Editing a minibinder against RuvA

The target is the Holliday junction branch migration complex subunit RuvA from Candidatus Magasanikbacteria bacterium: MIAFLEGKIIALTSKNLVLLTPGGIGYEINTPKTQLEHYSINQSVQVFTYLKVSEKSMELFGFATQKQKDFFCLLLSVKSVGPKSAMHILGLGPIEDTRDAIARKDAAHLCAVQGMGKKTAERLVVELHTKIDTISCKEPMSETQESVFYETVDGLVALGYSKQEATTCVKTIFSVEETTATLLKKALQLMQR

The starting minibinder is: QSDRELIRMIRYYGFSLRMVRERMRARREAGLEEKDPEETEFLRELERELMARQQEALRRFLQ

The two are predicted to dock like this:
């Protein structure tokens, strides 16, 4: 198995790159579109690879990090997920968000935020949720947001209020000592009556 | 679950709802709703699921 290549990029397309190794061999490597956008001709790179061999072809799939490759291989363990589907899924969003959603059995997250098809999302949750080492995705609220004011307005907008309504309400009740939680509760009381 | 986490969930589901609704609108404007009724029904179900999750997070936050 070709697991790793180092070389210089001599060609880029919408689907792959050609990597020239010091030994003078050019490898055509299928790469996620989001990674291709960050590469340039003549750039020296290291690529973690997976070799797929079929009846009449050998295809290399390449990743910028070992974590990306490991996740790609995990996706391939789902019988209905081939390399093209796995590459597509890998490109939908941050790997950790996808892993966490699978671990929580949150197919809705995969569909809405990642843009994944419903059947694929449900299949990934069913097949992989016990195989994924989950790191808790709990994060404390950022200690510094742009402002408590902005976060409160955004929370109201997320609940369906217009930006104008939310801004007017929060301006009326805003105090420097309040947290986003207390301010949002006050605003909701005023707006719901 | 802390108030901070519940607020993050409310904002997260609100963002997700906007994305789903924009996709539904784009499909309607492109005339795709009748051509692929399974996708149309799926998006409606997804919208309802996300609304339910946001409402639950809001309910917990206000308790």
């Amino acid at each position: 198995m070709i697991a790793f290549l180092e070389g210089k990029i001599i060609a880029l397309t919408s689907k792959n790159l050609v990597l020239l190794t010091p030994g003078g061999i050019g490898y055509e490597i299928n790469t996620p579109k989001t990674q291709l956008e960050h590469y340039s001709i003549n750039q020296s790179v290291q690529v973690f690879t997976y070799l797929k061999v079929s009846e009449k072809s050998m295809e290399l799939f390449g990743f910028a990090t070992q974590k990306q490759k490991d996740f790609f291989c995990l996706l391939l363990s789902v019988k209905s997920v081939g390399p093209k589907s796995a590459m597509h899924i890998l490109g939908l969003g941050p790997i950790e968000d996808t892993r966490d959603a699978i671990a929580r059995k949150d197919a809705a997250h995969l569909c809405a935020v990642q843009g994944m098809g419903k059947k694929t999302a449900e299949r990934l949750v069913v097949e992989l949720h016990t195989k994924i080492d989950t790191i808790s995705c709990k994060e404390p609220m950022s200690e510094t947001q742009e402002s408590v004011f902005y976060e409160t307005v955004d929370g109201l907008v997320a609940l369906g209020y217009s930006k104008q309504e939310a801004t007017t309400c929060v301006k009326t009740i805003f105090s420097v000592e309040e947290t986003t939680a207390t301010l949002l509760k006050k605003a909701l009381q005023l707006m719901q009556r | 679950q802390s108030d901070r986490e519940l607020i993050r969930m409310i904002r997260y589901y609100g963002f997700s709802l906007r994305m789903v609704r924009e996709r539904m609108r784009a499909r309607r404007e492109a005339g795709l709703e009748e051509k692929d009724p399974e996708e149309t029904e799926f998006l409606r179900e997804l919208e309802r699921e996300l609304m339910a999750r946001q409402q639950e997070a809001l309910r917990r936050f206000l308790q």

All structures and binding effects here are computed predictions, not measurements.

What happens to affinity when E5N+R23V enters the starting binder, whose E5 makes no lasting contact and whose R23 grazes target G115? Predicted affinity falls sharply. The binder sits differently and neither new residue engages the target; so little lost contact hardly explains the drop.

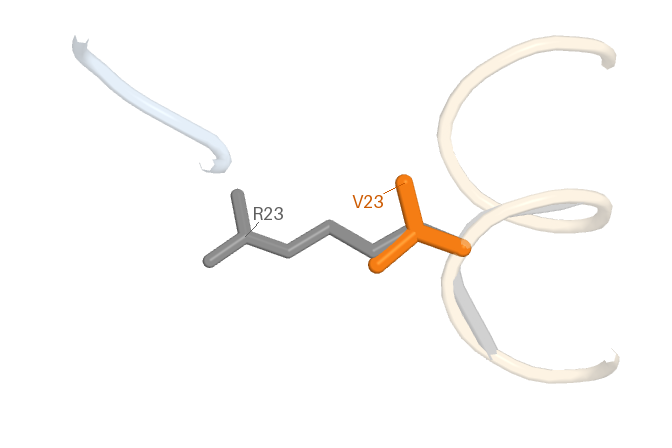
R23V, with the old binder overlaid on the new pose and no target residue near enough to draw; close-ups show old side chains gray, new ones orange and target residues blue. Only one of the repeated predictions is pictured each time, with dashes for its possible hydrogen bonds; the discussion ignores those that don't recur across predictions.

Does M19R, replacing a methionine that brushes target A112 and V113, reduce affinity? No, the prediction is about the same. The arginine finds no partner, and the binder shifts, shedding some contacts elsewhere. The starting design remains the incumbent.

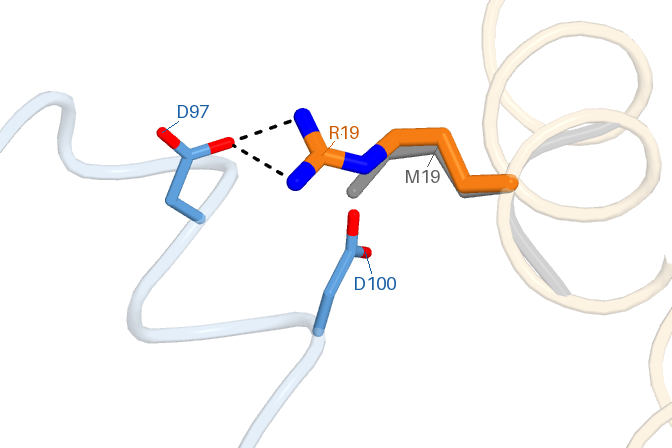
M19R, with the old binder overlaid on the new pose, and target D97 and D100.

What is the net effect of Y12G+F42W, where Y12 lies against and hydrogen-bonds to target H109, and F42 rests on target C111? A predicted gain, and both edits carry forward. G12 only skims H109, while W42 stays on C111. Glycine may relieve crowding, or tryptophan may cover more surface; this step cannot separate them.

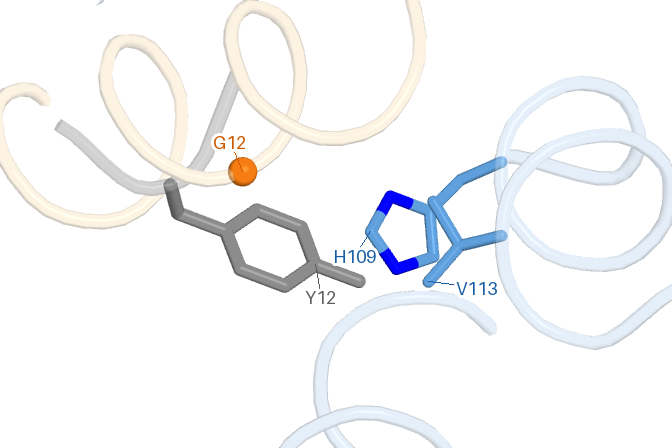
Y12G with target H109 and V113.

How does affinity respond to R8L+G14K, given that R8 forms a salt bridge with target D100 and G14 grazes target A158? It is predicted to plunge, and no reliable placement emerges. Leucine cannot pair with an acid, and lysine may not fit where glycine did.

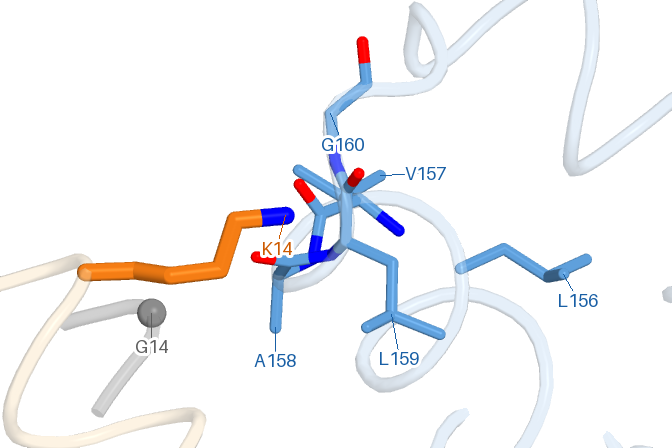
G14K, overlaid on the earlier pose, with target V157, A158 and L159.

Does R53M, removing a salt bridge to target D106, weaken binding? No, predicted affinity is essentially unchanged, so the incumbent stays. M53 leans on target K105, and the shifted binder brings its Y13 against target R104. Either these contacts compensate or the bridge contributes little.

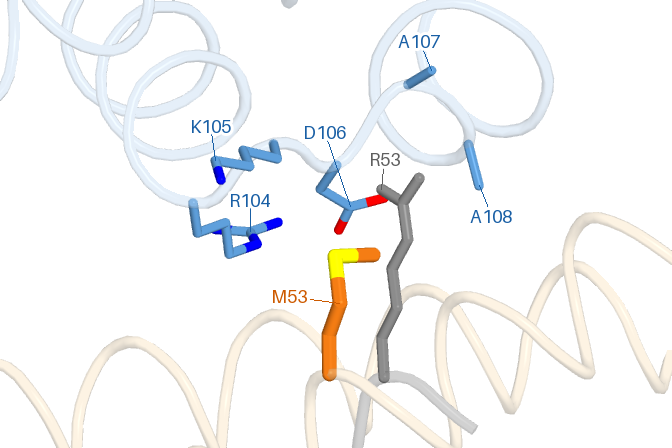
R53M with target R104, K105 and D106.

What is the net effect of L46S+R53A, where L46 rests against target A108 and R53 pairs with target D106? None to speak of in the prediction, and neither edit is kept. S46 only brushes A108 and A53 has no partner. As the binder shifts, its Y13 hydrogen-bonds to the backbone of target R104 and its S16 to D106, perhaps offsetting the losses.

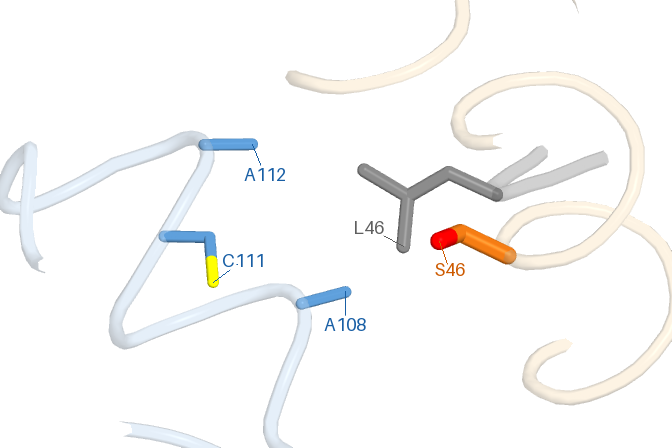
L46S with target A108, C111 and A112.

What happens when F61L replaces the ring nestled against target A181, L184 and K185? Predicted affinity falls. L61 holds only K185, adding a backbone hydrogen bond, and new contacts from binder L46 and L62 do not make up the difference. Leucine seems too small to span this patch.

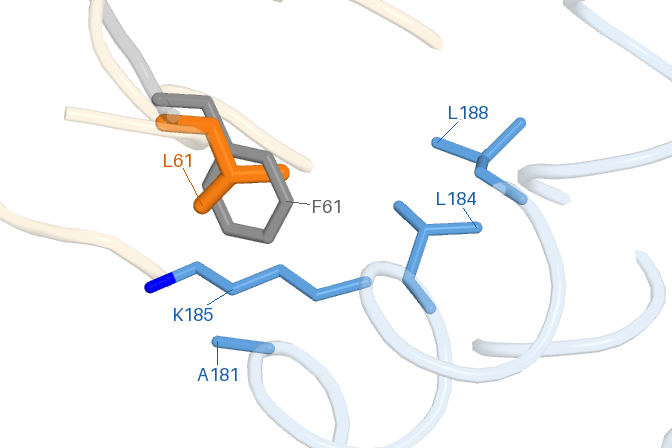
F61L with target A181, L184, K185 and L188.

Does Y13K+L46D reduce affinity, with Y13 lightly touching target R104 and D106, and L46 against target A108? Yes, the predicted loss is large, and the model cannot settle on a pose. Serine was tolerated at 46, so a charge against this nonpolar surface may be the trouble, though losing the tyrosine could matter as much.

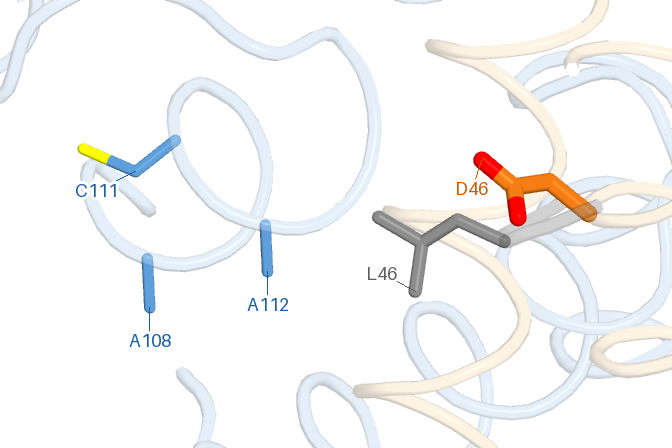
L46D with target A108, C111 and A112.

What is the net effect of R8H+Q54V, where R8 pairs with target D100, and Q54 hydrogen-bonds to the backbone of target A158 while contacting L159? A heavy predicted loss. The binder shifts, H8 meets target C137, and V54 scarcely reaches L159. Binder R11 gains a salt bridge to target E151, apparently poor compensation for two lost polar links.

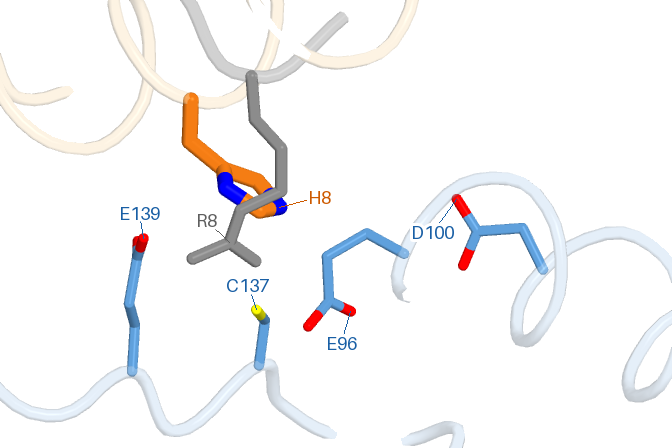
R8H with target E96, D100 and C137.

What happens to affinity with I10N+E49W, when I10 sits against target L159 and E49 has no regular partner? The prediction drops steeply, leaving no trustworthy pose. Asparagine probably suits a leucine neighbour poorly, but the bulky tryptophan may contribute too.

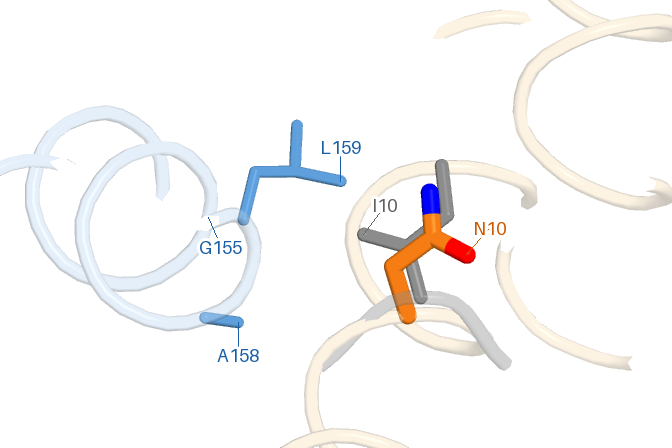
I10N, overlaid on the earlier pose, with target G155, A158 and L159.

Does E49F alone, replacing that same unengaged glutamate, reduce affinity? Yes, it is predicted to. F49 merely grazes target D106 and A108. A large ring here probably buries too little to repay the loss of a well-solvated, helix-friendly residue.

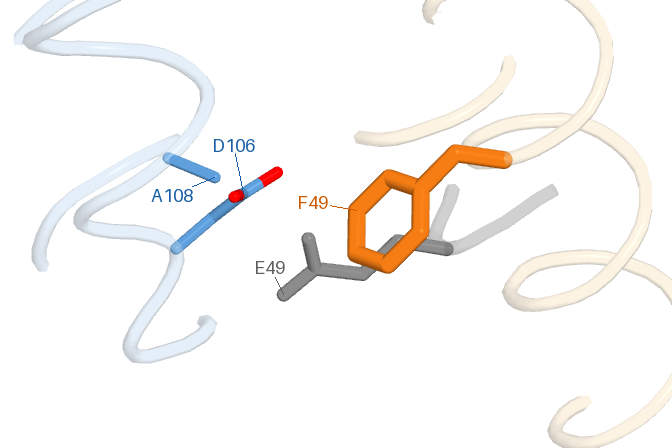
E49F with target D106 and A108.

What is the net effect of I10Y+F61Y, with I10 against target L159 and F61 against target A181, L184 and K185? A predicted loss. Y10 hydrogen-bonds to the backbone of target E151 and G155, and Y61 to that of A181, but Y10 leaves L159 and Y61 leaves L184. The binder shifts, and its D3 and I7 lose some packing. The added hydrogen bonds may cost more in fit than they return.

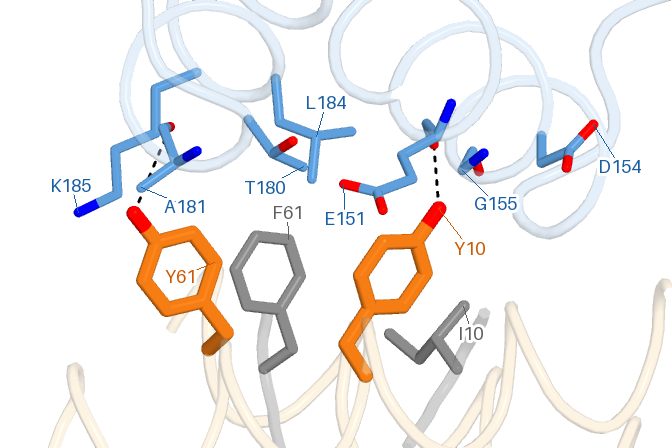
I10Y+F61Y with target E151, G155, A181, L184 and K185.

How does affinity respond to L50A, which trims a leucine just brushing target H109? Predicted affinity rises, and this becomes the incumbent. A50 makes no lasting contact, but the binder shifts, setting its Y13 against target R104 and its F15 against target H109 and A112. Removing bulk plausibly lets the first helix seat better.

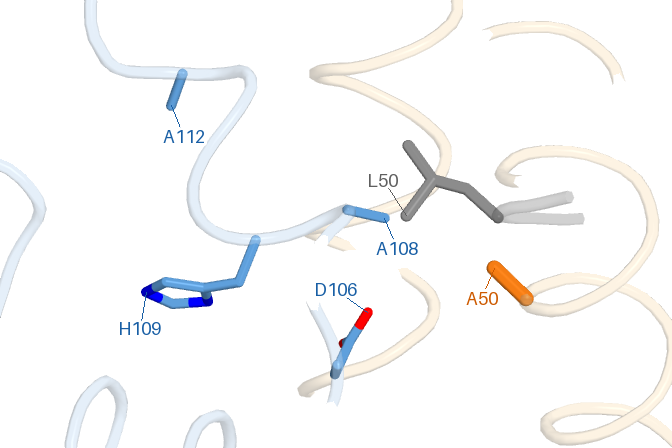
L50A with target A108, H109 and A112.

Does F15V+R23I weaken binding, now that F15 covers target H109 and A112, and R23 hydrogen-bonds to the backbone of target M116? Yes, greatly in the prediction, with no dependable pose. Valine lacks the ring's reach and isoleucine cannot donate that bond; either could be responsible.

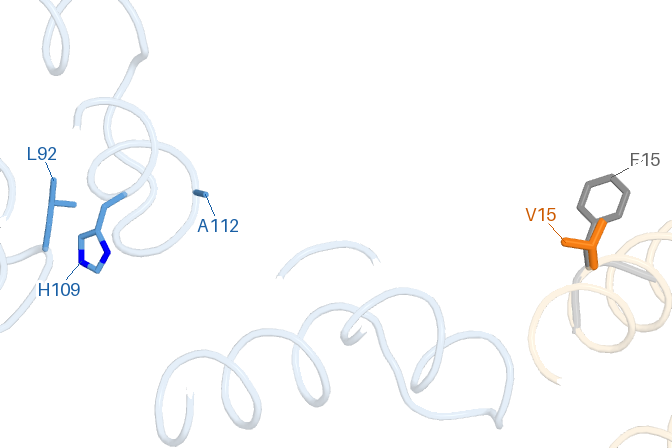
F15V with target L92, H109 and A112.

What is the net effect of M19A+E45R, where M19 rests on target A112 and E45 is unengaged? A predicted gain, and both edits join the incumbent. A19 contacts target C111 as well as A112, while R45 forms a salt bridge with target E122 despite the like charge of target K118 nearby. Closer fit, the charge pair or both may help.

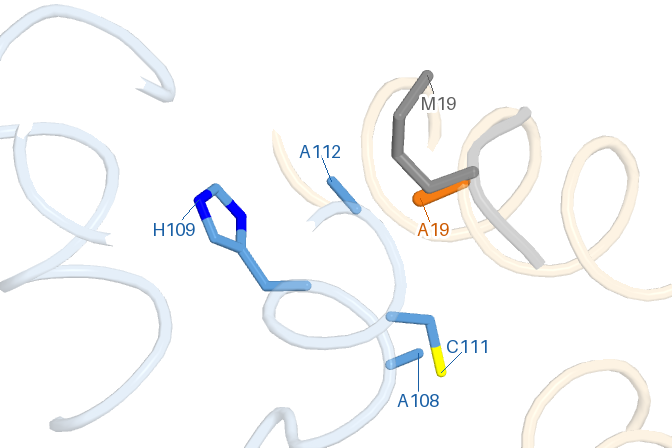
M19A with target H109, C111 and A112.

What happens with R23E+L58F, when R23 contacts target C111 and the M116 backbone, and L58 lies against target L159? Predicted affinity falls a long way. E23 loses touch with the target, and F58 moves to target G155 and L184. The binder shifts, its D3 losing the salt bridge to target K185 and its I10 leaving L159. The ring may pry that end loose, and glutamate cannot replace arginine's hydrogen bond.

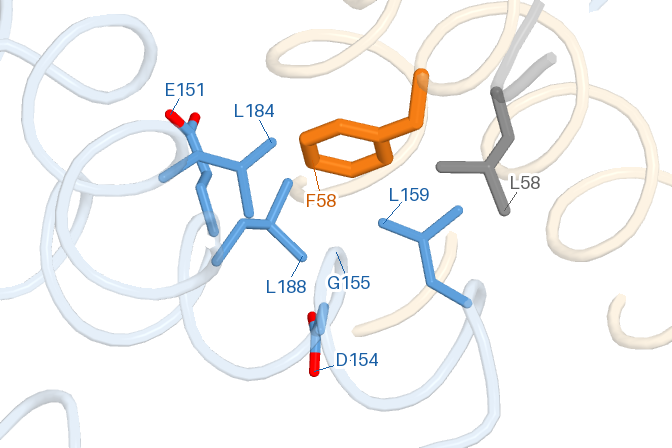
L58F with target G155, L159 and L184.

The best design carries Y12G+F42W+L50A+M19A+E45R. It is predicted to bind far better than the start, with a confidently modelled interface: QSDRELIRMIRGYGFSLRAVRERMRARREAGLEEKDPEETEWLRRLEREAMARQQEALRRFLQ

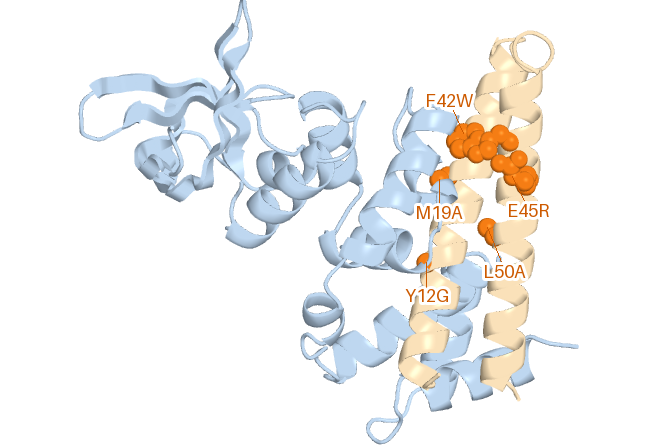
The final complex, target pale blue and binder pale orange, with changed side chains as orange spheres.

So what does this target want? Around its L159 and A181 to K185, the predictions favor nonpolar side chains of matched size: binder I7, I10, L58 and especially F61. Around target A108 to A112, they favor F15, V20, W42 and L46, with small residues at binder positions 12, 19 and 50. Of the gains, only L50A was isolated.

The favored polar links run from binder D3, R8, R11 and R45 to target K185, D100, D154 and E122, respectively, and from binder R23 and Q54 to the target backbone. Every step replacing R8 or R23 fares much worse, though always alongside another edit, whereas R53 appears dispensable.

The predictions argue against an aromatic at binder position 49 or leucine at 61 and, less certainly, against charge at 46, bulk at 14, polar residues at 10 and a ring at 58.